The target is an aldo/keto reductase from the Terrabacteria group, possibly a single domain of it.

Target sequence: MKSGIAREDVFLVSKVWIQDAGYDRTIRSFEKTLENLQTDYLDLYLIHMPYGDYYGSWRAMEKLYRDGRIKAIGVCNFEADRLVDLILSHEVMPAVNQIEIHPFCQQKELRKVMEMYDIRMTAWAPFVEGRSGIFQNDTLAAIGSAYNKTPAQVILRWLIQEGIAVIPKSVHRERIEENFMVDDFQLADAEMEKIRDMDTRDTMILAIRSLDEVYRLHEIRFEQ

Starting nanobody, numbered sequentially along the chain: QVQLQESGGGLVQAGGSLRLSCAASGTLFFLSTLGWYRQAPGKERELVASILSIGRTNYADSVKGRFTISRDNAKNTVYLQMNSLKPEDTAVYYCAVKEGRTRGLEGNYDYWGQGTQVTVSS

Folding the sequences together gives this model.
Amino acid sequence: MKSGIAREDVFLVSKVWIQDAGYDRTIRSFEKTLENLQTDYLDLYLIHMPYGDYYGSWRAMEKLYRDGRIKAIGVCNFEADRLVDLILSHEVMPAVNQIEIHPFCQQKELRKVMEMYDIRMTAWAPFVEGRSGIFQNDTLAAIGSAYNKTPAQVILRWLIQEGIAVIPKSVHRERIEENFMVDDFQLADAEMEKIRDMDTRDTMILAIRSLDEVYRLHEIRFEQ
Amino acid sequence: QVQLQESGGGLVQAGGSLRLSCAASGTLFFLSTLGWYRQAPGKERELVASILSIGRTNYADSVKGRFTISRDNAKNTVYLQMNSLKPEDTAVYYCAVKEGRTRGLEGNYDYWGQGTQVTVSS
């Protein structure tokens, strides 16, 4: 924790990985995370992937949430069916579902389900990790030039206007608009529609339903 | 410790406008449901407007078209713009925050401000 900044002004997020799924394993991984961060609570704790004993993890996270050790609990990469099944099987509903969202993958159907439960959609890889020519995309560049803004700034503004958050790991909450100078312009409805038309309706980075991806992700280990 | 600080109340003539503000601290504001309630003397507290974390709004029938709830997540502040005020809008207005996500308790707000008086004279 950096000196001179009060803990309550810092937003700390962590995730439980597949290797640590399950009730007892999640608790042990959580306690280790608190030791490593030198804090006695997290602001947000997420199930990283819908693999392994994540129902066990969720029950552990509900306990930690009720005990005040975690201020909000949520999930990542949950499709609608798994998300609703988790909700209906438990007492505490996820606050967020963090998923791959960028102009080429907009998750429109999942958003409808998440809105039914007031679950905040949050993005990872909003810039496609720099792939697919995202920063040289003609549509984004044309829109940006009208405002003297870059494609990256256009993407961030689009996310803000769609109500999709990007959660920084350990900085002040909801400061992205100020940090990237995207609070001084607003995309018109026609411009928003042009971006909506960029949606391919497929992921480009994480194919959670593919068998190859399941094998690959179960083999990844994170050291504490 | 969640703290809620209302401001913007006061005395106004019928037909006038007021803007209430509520600054929140100690909460995960961008994940919270925010609400404005009011309580007139001798009446039960009633919901005036609410806004979900995703931005969906809801209004009491008595204020639809006249009041607008909004939120500024960067400033951790919820607003209630009150236009075309009527004497029956006179009440103490309370800011409320719901952080709890327990199924079946979706209407339960966890934290409440001290309230700000709004008085509308004829």

All structures and binding effects described here are computed, not measured.

## Step 1: L28K

In the nanobody's CDR1, L28 rests against the target's F11, D43 and K71. Swapping it for lysine is predicted to diminish binding sharply, and the variant finds no reliable pose. A positive charge probably sits poorly beside the F11 ring and K71, even with D43 nearby. The starting design remains the template, the best design so far and the basis for the next substitution.

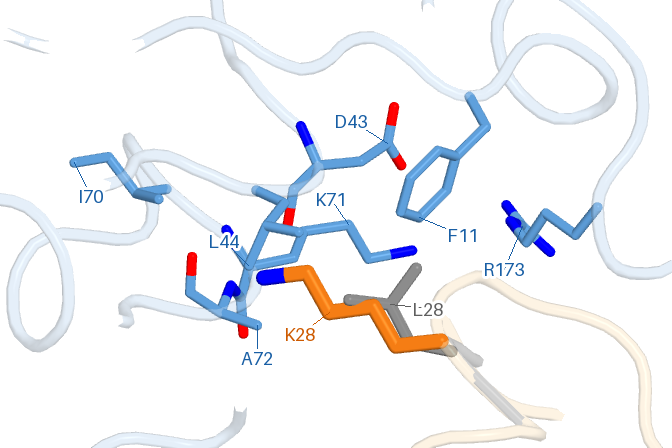
L28K overlaid on the earlier pose near target F11, D43 and K71, with the old side chain gray, the new one orange and target residues blue. Throughout, dashed lines are the polar contacts of just the one model drawn; the text follows the consensus of the predictions, so the two can differ.

## Step 2: R56K

R56, in CDR2, hydrogen-bonds to the backbone of target E115. With lysine here, the modelled interaction is about as strong as before, so the template stays. K56 makes no lasting contact, which suggests the bond contributes little.

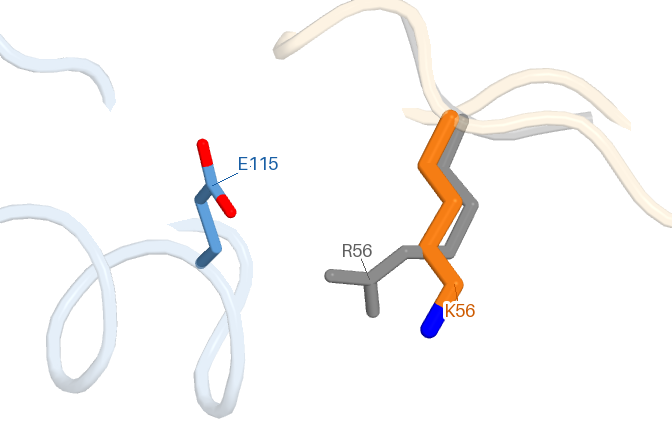
R56K beside target E115.

## Step 3: L28F/L52R

This step replaces both L28, on the target's F11 patch, and CDR2's L52, which leans on target D118. Predicted binding is essentially unchanged, and neither substitution is kept.

F28 holds on to F11 and reaches the target's D9, V10, R173 and I176. R52 bonds to the E115 backbone, while the nanobody's R56 loses that same bond and S53 loses one to D118. Gains and losses may simply cancel.

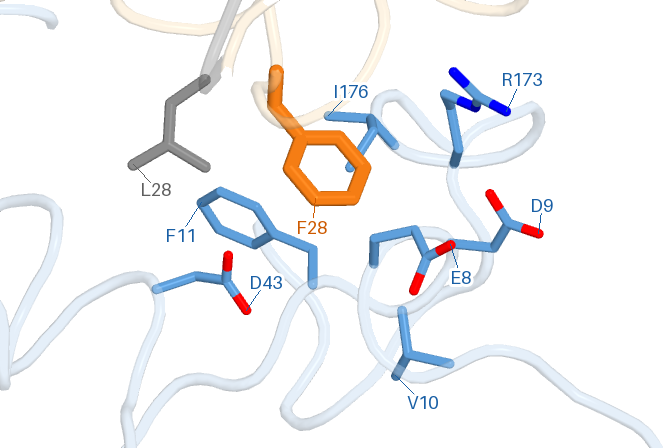
L28F among target D9, V10, F11, R173 and I176.

## Step 4: G100K

G100, in CDR3, only grazes target Y65. Lysine leaves the modelled interaction much the same and is not adopted. It also just brushes Y65, so the added side chain apparently finds little to hold.

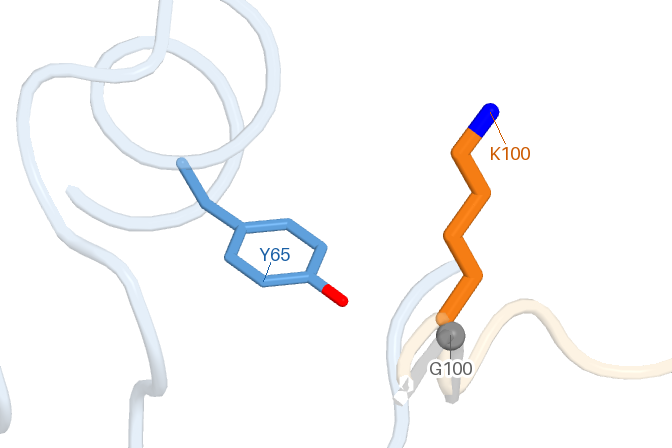
G100K near target Y65.

## Step 5: I54N

CDR2's I54 lies against target E115 and D118, and its backbone hydrogen-bonds to D118. Asparagine has no appreciable predicted effect, so isoleucine stays. N54 bonds to E115 and touches target G163 but gives up the D118 contacts, seemingly an even trade.

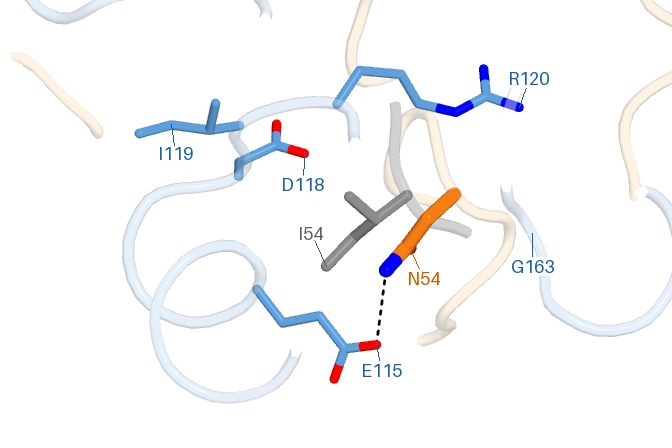
I54N with target E115, D118 and G163.

## Step 6: L31I/R103K

CDR1's L31 contacts the target's A95, V96 and R120. CDR3's R103 lies along target I87, L88 and M93, hydrogen-bonding to the backbones of I87, L88, H90 and E91. Together, the substitutions are predicted to boost binding, and the pair enters the template.

I31 now touches only A95. K103 keeps the bonds to I87, H90 and E91, and packs against E91 in place of L88. Lysine's amine suits backbone carbonyls, but the shrinking set of contacts does not explain the gain, and neither substitution can be credited alone.

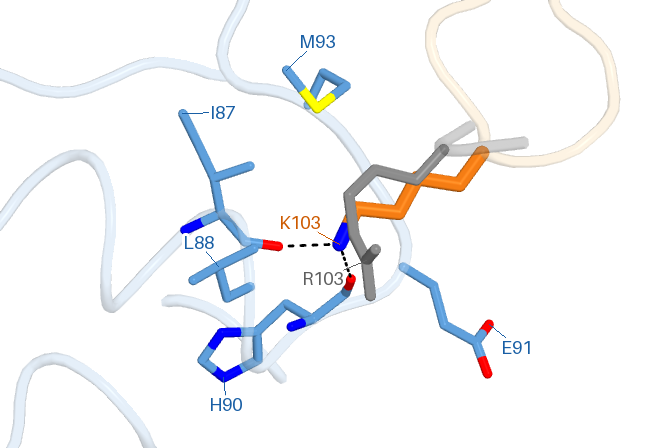
R103K alongside target I87, L88, H90, E91 and M93.

## Step 7: T102A

CDR3's T102 skims the target's Y65, E91 and V92. Trimming it to alanine makes little difference to the modelled interaction, and the template is unchanged. A102 skims the same residues, so the threonine hydroxyl looks dispensable.

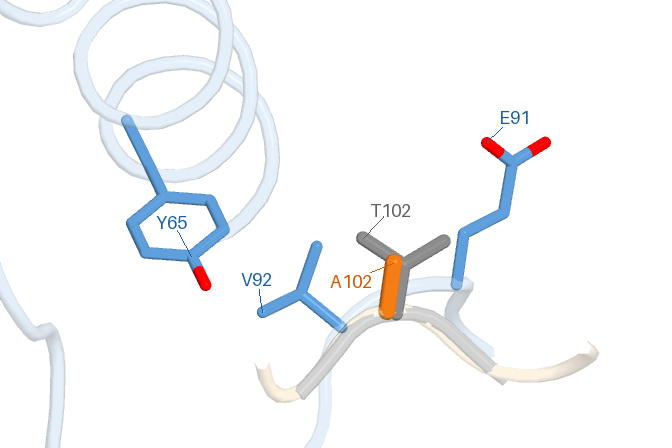
T102A near target Y65, E91 and V92.

## Step 8: K103Y

The nanobody's K103 bonds to the backbones of target I87, H90 and E91. With tyrosine in its place, the modelled interaction gets much weaker, so lysine stays.

Y103 still packs against I87 and M93 and keeps the main-chain bond to E91, but the bonds to I87 and H90 disappear. A rigid ring probably cannot deliver a hydrogen-bond donor to those carbonyls the way flexible lysine or arginine can.

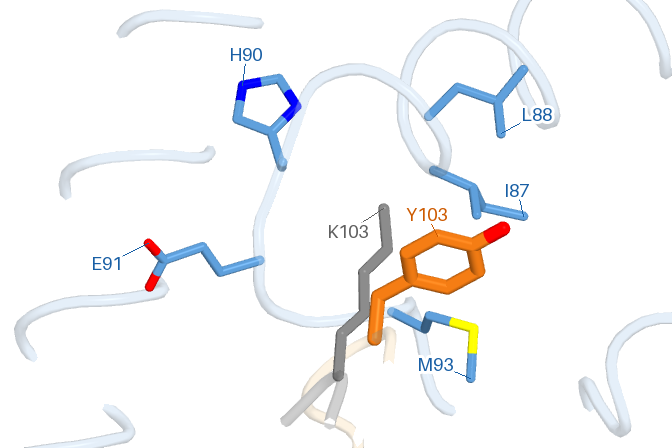
K103Y with target I87, H90, E91 and M93.

## Step 9: R101L/T102W

CDR3's R101 packs against target M93 and A95. Its main chain bonds to Y65 and M93, and its side chain to the D118 backbone. Neighbouring T102 hardly meets the target. Replacing both is predicted to diminish binding, and the pair is dropped.

L101 keeps the main-chain bonds, and both new residues add packing around target Y65 and V92. Leucine cannot bond to D118, however. That loss may outweigh the new packing, though the bulky tryptophan could also be responsible.

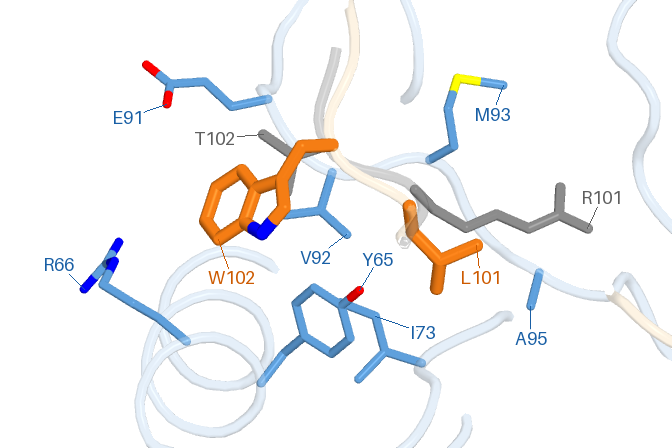
R101L/T102W among target Y65, R66, E91, V92, M93 and A95.

## Step 10: L28Y/R101L

Here the nanobody's L28, on the target's F11 patch, changes together with R101, which reaches from target M93 to D118. The modelled interaction becomes far weaker, and the template stands.

No dependable pose emerges, so contacts offer no explanation. Phenylalanine was tolerated at position 28 in step 3, which makes ring size alone an unlikely cause. Tyrosine's hydroxyl, the missing arginine or both could be.

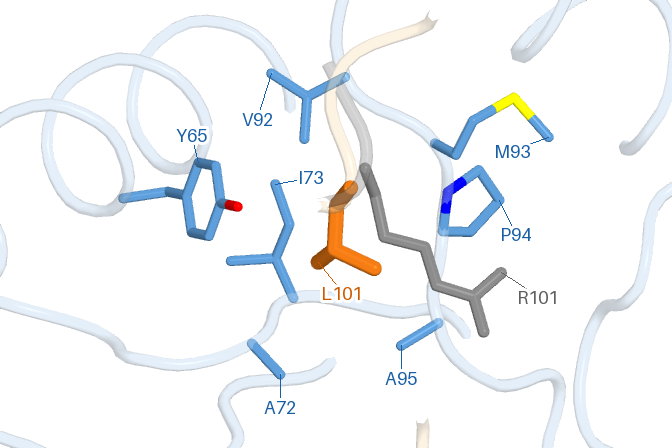
R101L near target Y65, V92, M93 and A95.

## Step 11: L28S

In the template, L28 touches the target's F11, D43, K71 and A72. Serine brings a large drop in predicted binding and is discarded.

S28 retains only F11, and over in CDR2, S53 and I54 lose their main-chain bonds to target D118. A sizeable nonpolar residue at position 28 seems to help seat the whole nanobody.

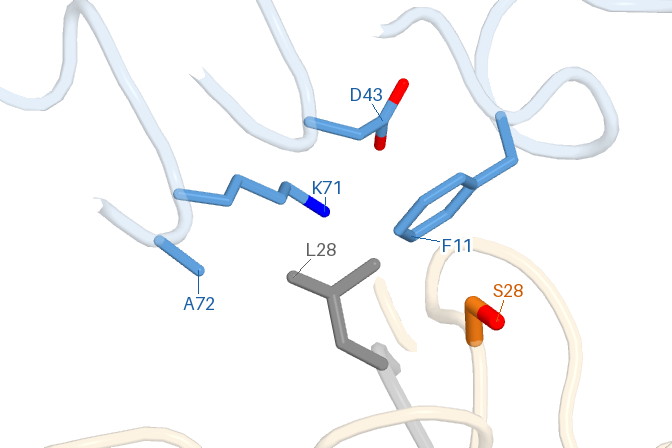
L28S with target F11, D43, K71 and A72.

## Step 12: I54V

The nanobody's I54, which rests on target E115 and D118, is shortened by one carbon. The modelled interaction gets stronger, and V54 joins the template.

Valine preserves those contacts and the main-chain bond to D118, while also touching target R120. In CDR3, R101 regains a bond to the target's P94 backbone. The smaller side chain may let the loops settle more comfortably.

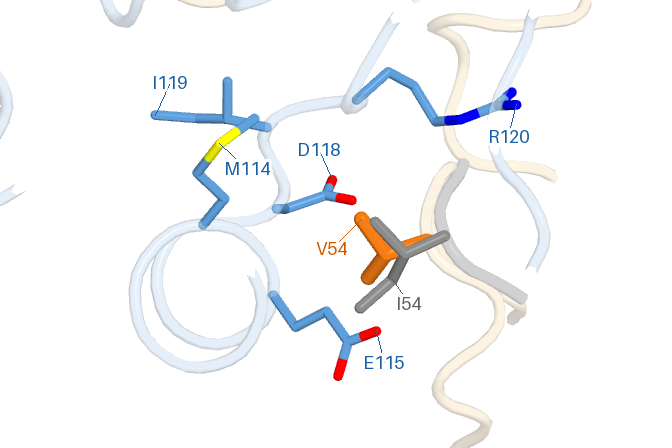
I54V against target E115, D118 and R120.

## Step 13: F30N/R101K

CDR1's F30 packs against target F11, and its main chain bonds to R120. CDR3's R101 now forms a salt bridge with target D118 and bonds to the P94 and D118 backbones. This pair weakens the modelled interaction and is not carried forward.

The main-chain bonds survive, but N30 leaves F11, and K101 loses the salt bridge and both side-chain bonds. Lysine has arginine's charge without its broad fan of hydrogen-bond donors. Either substitution could account for the decline.

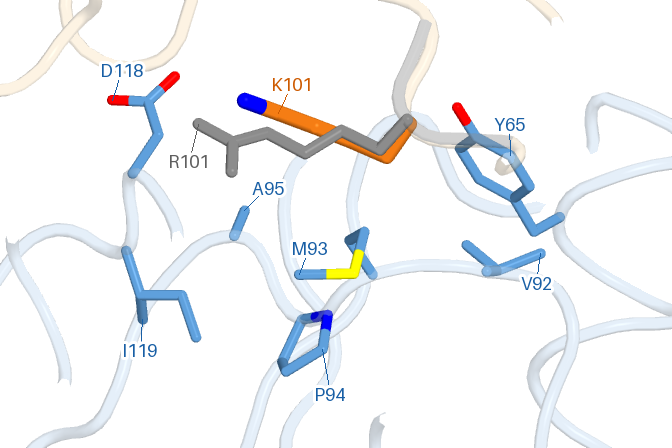
R101K with target M93, P94, A95 and D118.

## Step 14: R101Y

The nanobody's R101, with its links to target Y65, M93, P94, A95 and D118, is now changed alone. Tyrosine is predicted to diminish binding greatly, so arginine remains.

Y101 keeps only its contacts with M93. Alongside the leucine and lysine variants, this suggests that the site favors arginine's combination of reach, charge and multiple donors.

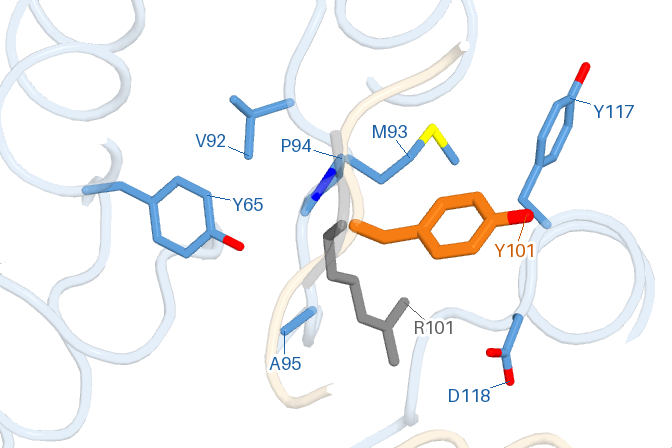
R101Y near target Y65, M93, P94, A95 and D118.

## Step 15: G26T

G26, at the start of CDR1, makes only glancing contact with target K71. Threonine strengthens the modelled interaction and becomes part of the template.

T26 has no persistent target contact of its own. Its neighbour T27, however, now packs against the target's D9 and F11 and hydrogen-bonds to D43. Replacing flexible glycine may hold the loop in a shape that presents T27 to the target.

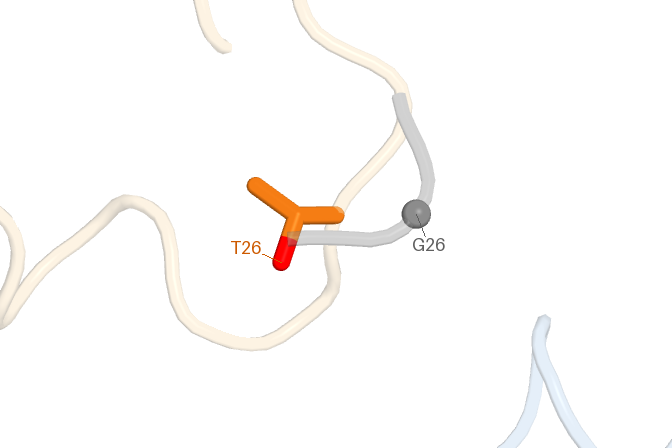
G26T, with no target residue close enough to be drawn.

## Step 16: V54R/K103I

CDR2's V54 sits on target E115 and D118, while CDR3's K103 bonds to the target backbone at I87, H90 and E91. With both replaced, predicted binding falls steeply, and the template is retained.

R54 keeps valine's contacts but brings its positive charge close to target R111. I103 packs against E91, V92 and M93 yet, like tyrosine earlier, loses the I87 and H90 bonds. Repulsion and lost bonds are both plausible causes.

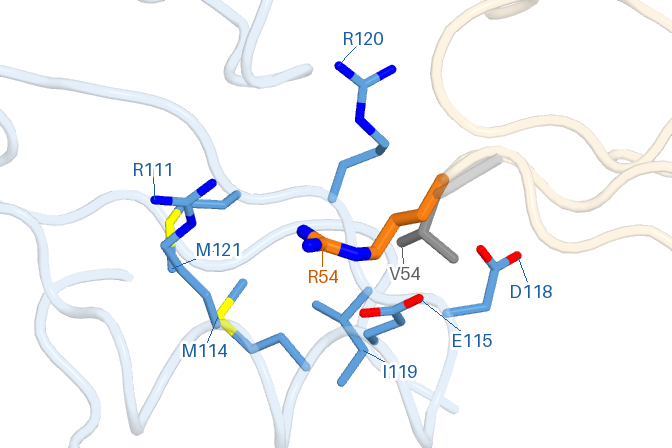
V54R near target R111, E115, D118 and I119.

## Step 17: L52A

The nanobody's L52 leans on target D118. Cutting it back to alanine leaves predicted binding about level, and the template keeps leucine. A52 scarcely reaches D118, so this packing appears to matter little.

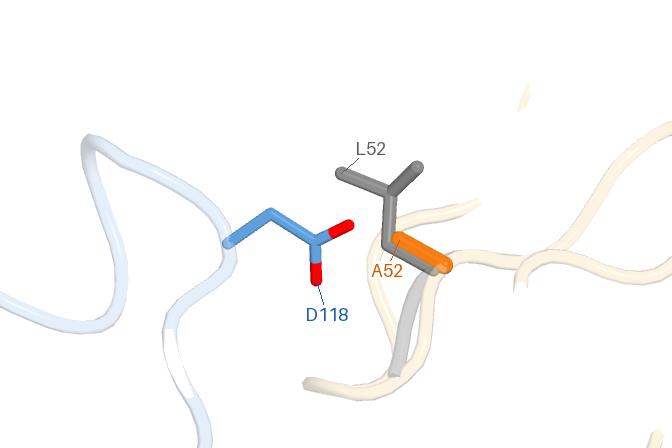
L52A beside target D118.

## What this target wants

The best design carries G26T/L31I/I54V/R103K. It is predicted to bind far more strongly than the starting nanobody, with a confidently modelled interface.

Final sequence: QVQLQESGGGLVQAGGSLRLSCAASTTLFFISTLGWYRQAPGKERELVASILSVGRTNYADSVKGRFTISRDNAKNTVYLQMNSLKPEDTAVYYCAVKEGRTKGLEGNYDYWGQGTQVTVSS

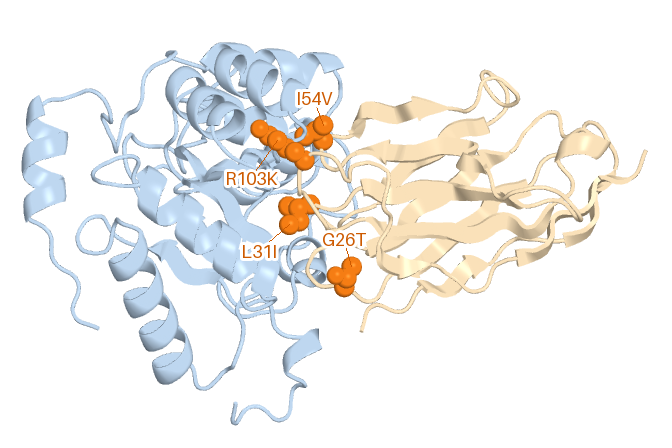
The final complex, with the target pale blue, the nanobody pale orange and the side chains that differ from the start as orange spheres.

In CDR1, the predictions favor nonpolar cover for target F11, supplied by L28 and F30. Position 28 needs a sizeable hydrophobic side chain, so avoid lysine or serine there. Threonine is preferred to glycine at 26, apparently because it helps T27 engage the target. I31 rests on target A95 and R120, though it was only tested together with K103.

In CDR2, S53 and V54 hydrogen-bond to target D118. Compact valine is favored at 54, while arginine there risks repulsion from target R111.

In CDR3, the predictions favor arginine at 101, reaching target D118, and a flexible, positively charged donor at 103 for the backbone of target I87 and H90. Lysine is the choice in the best design. Avoid tyrosine at either position, and be wary of trading their hydrogen bonds for hydrophobic packing. Nanobody positions 52, 56, 100 and 102 each accept a substitution with little predicted effect and appear to carry less of the interface.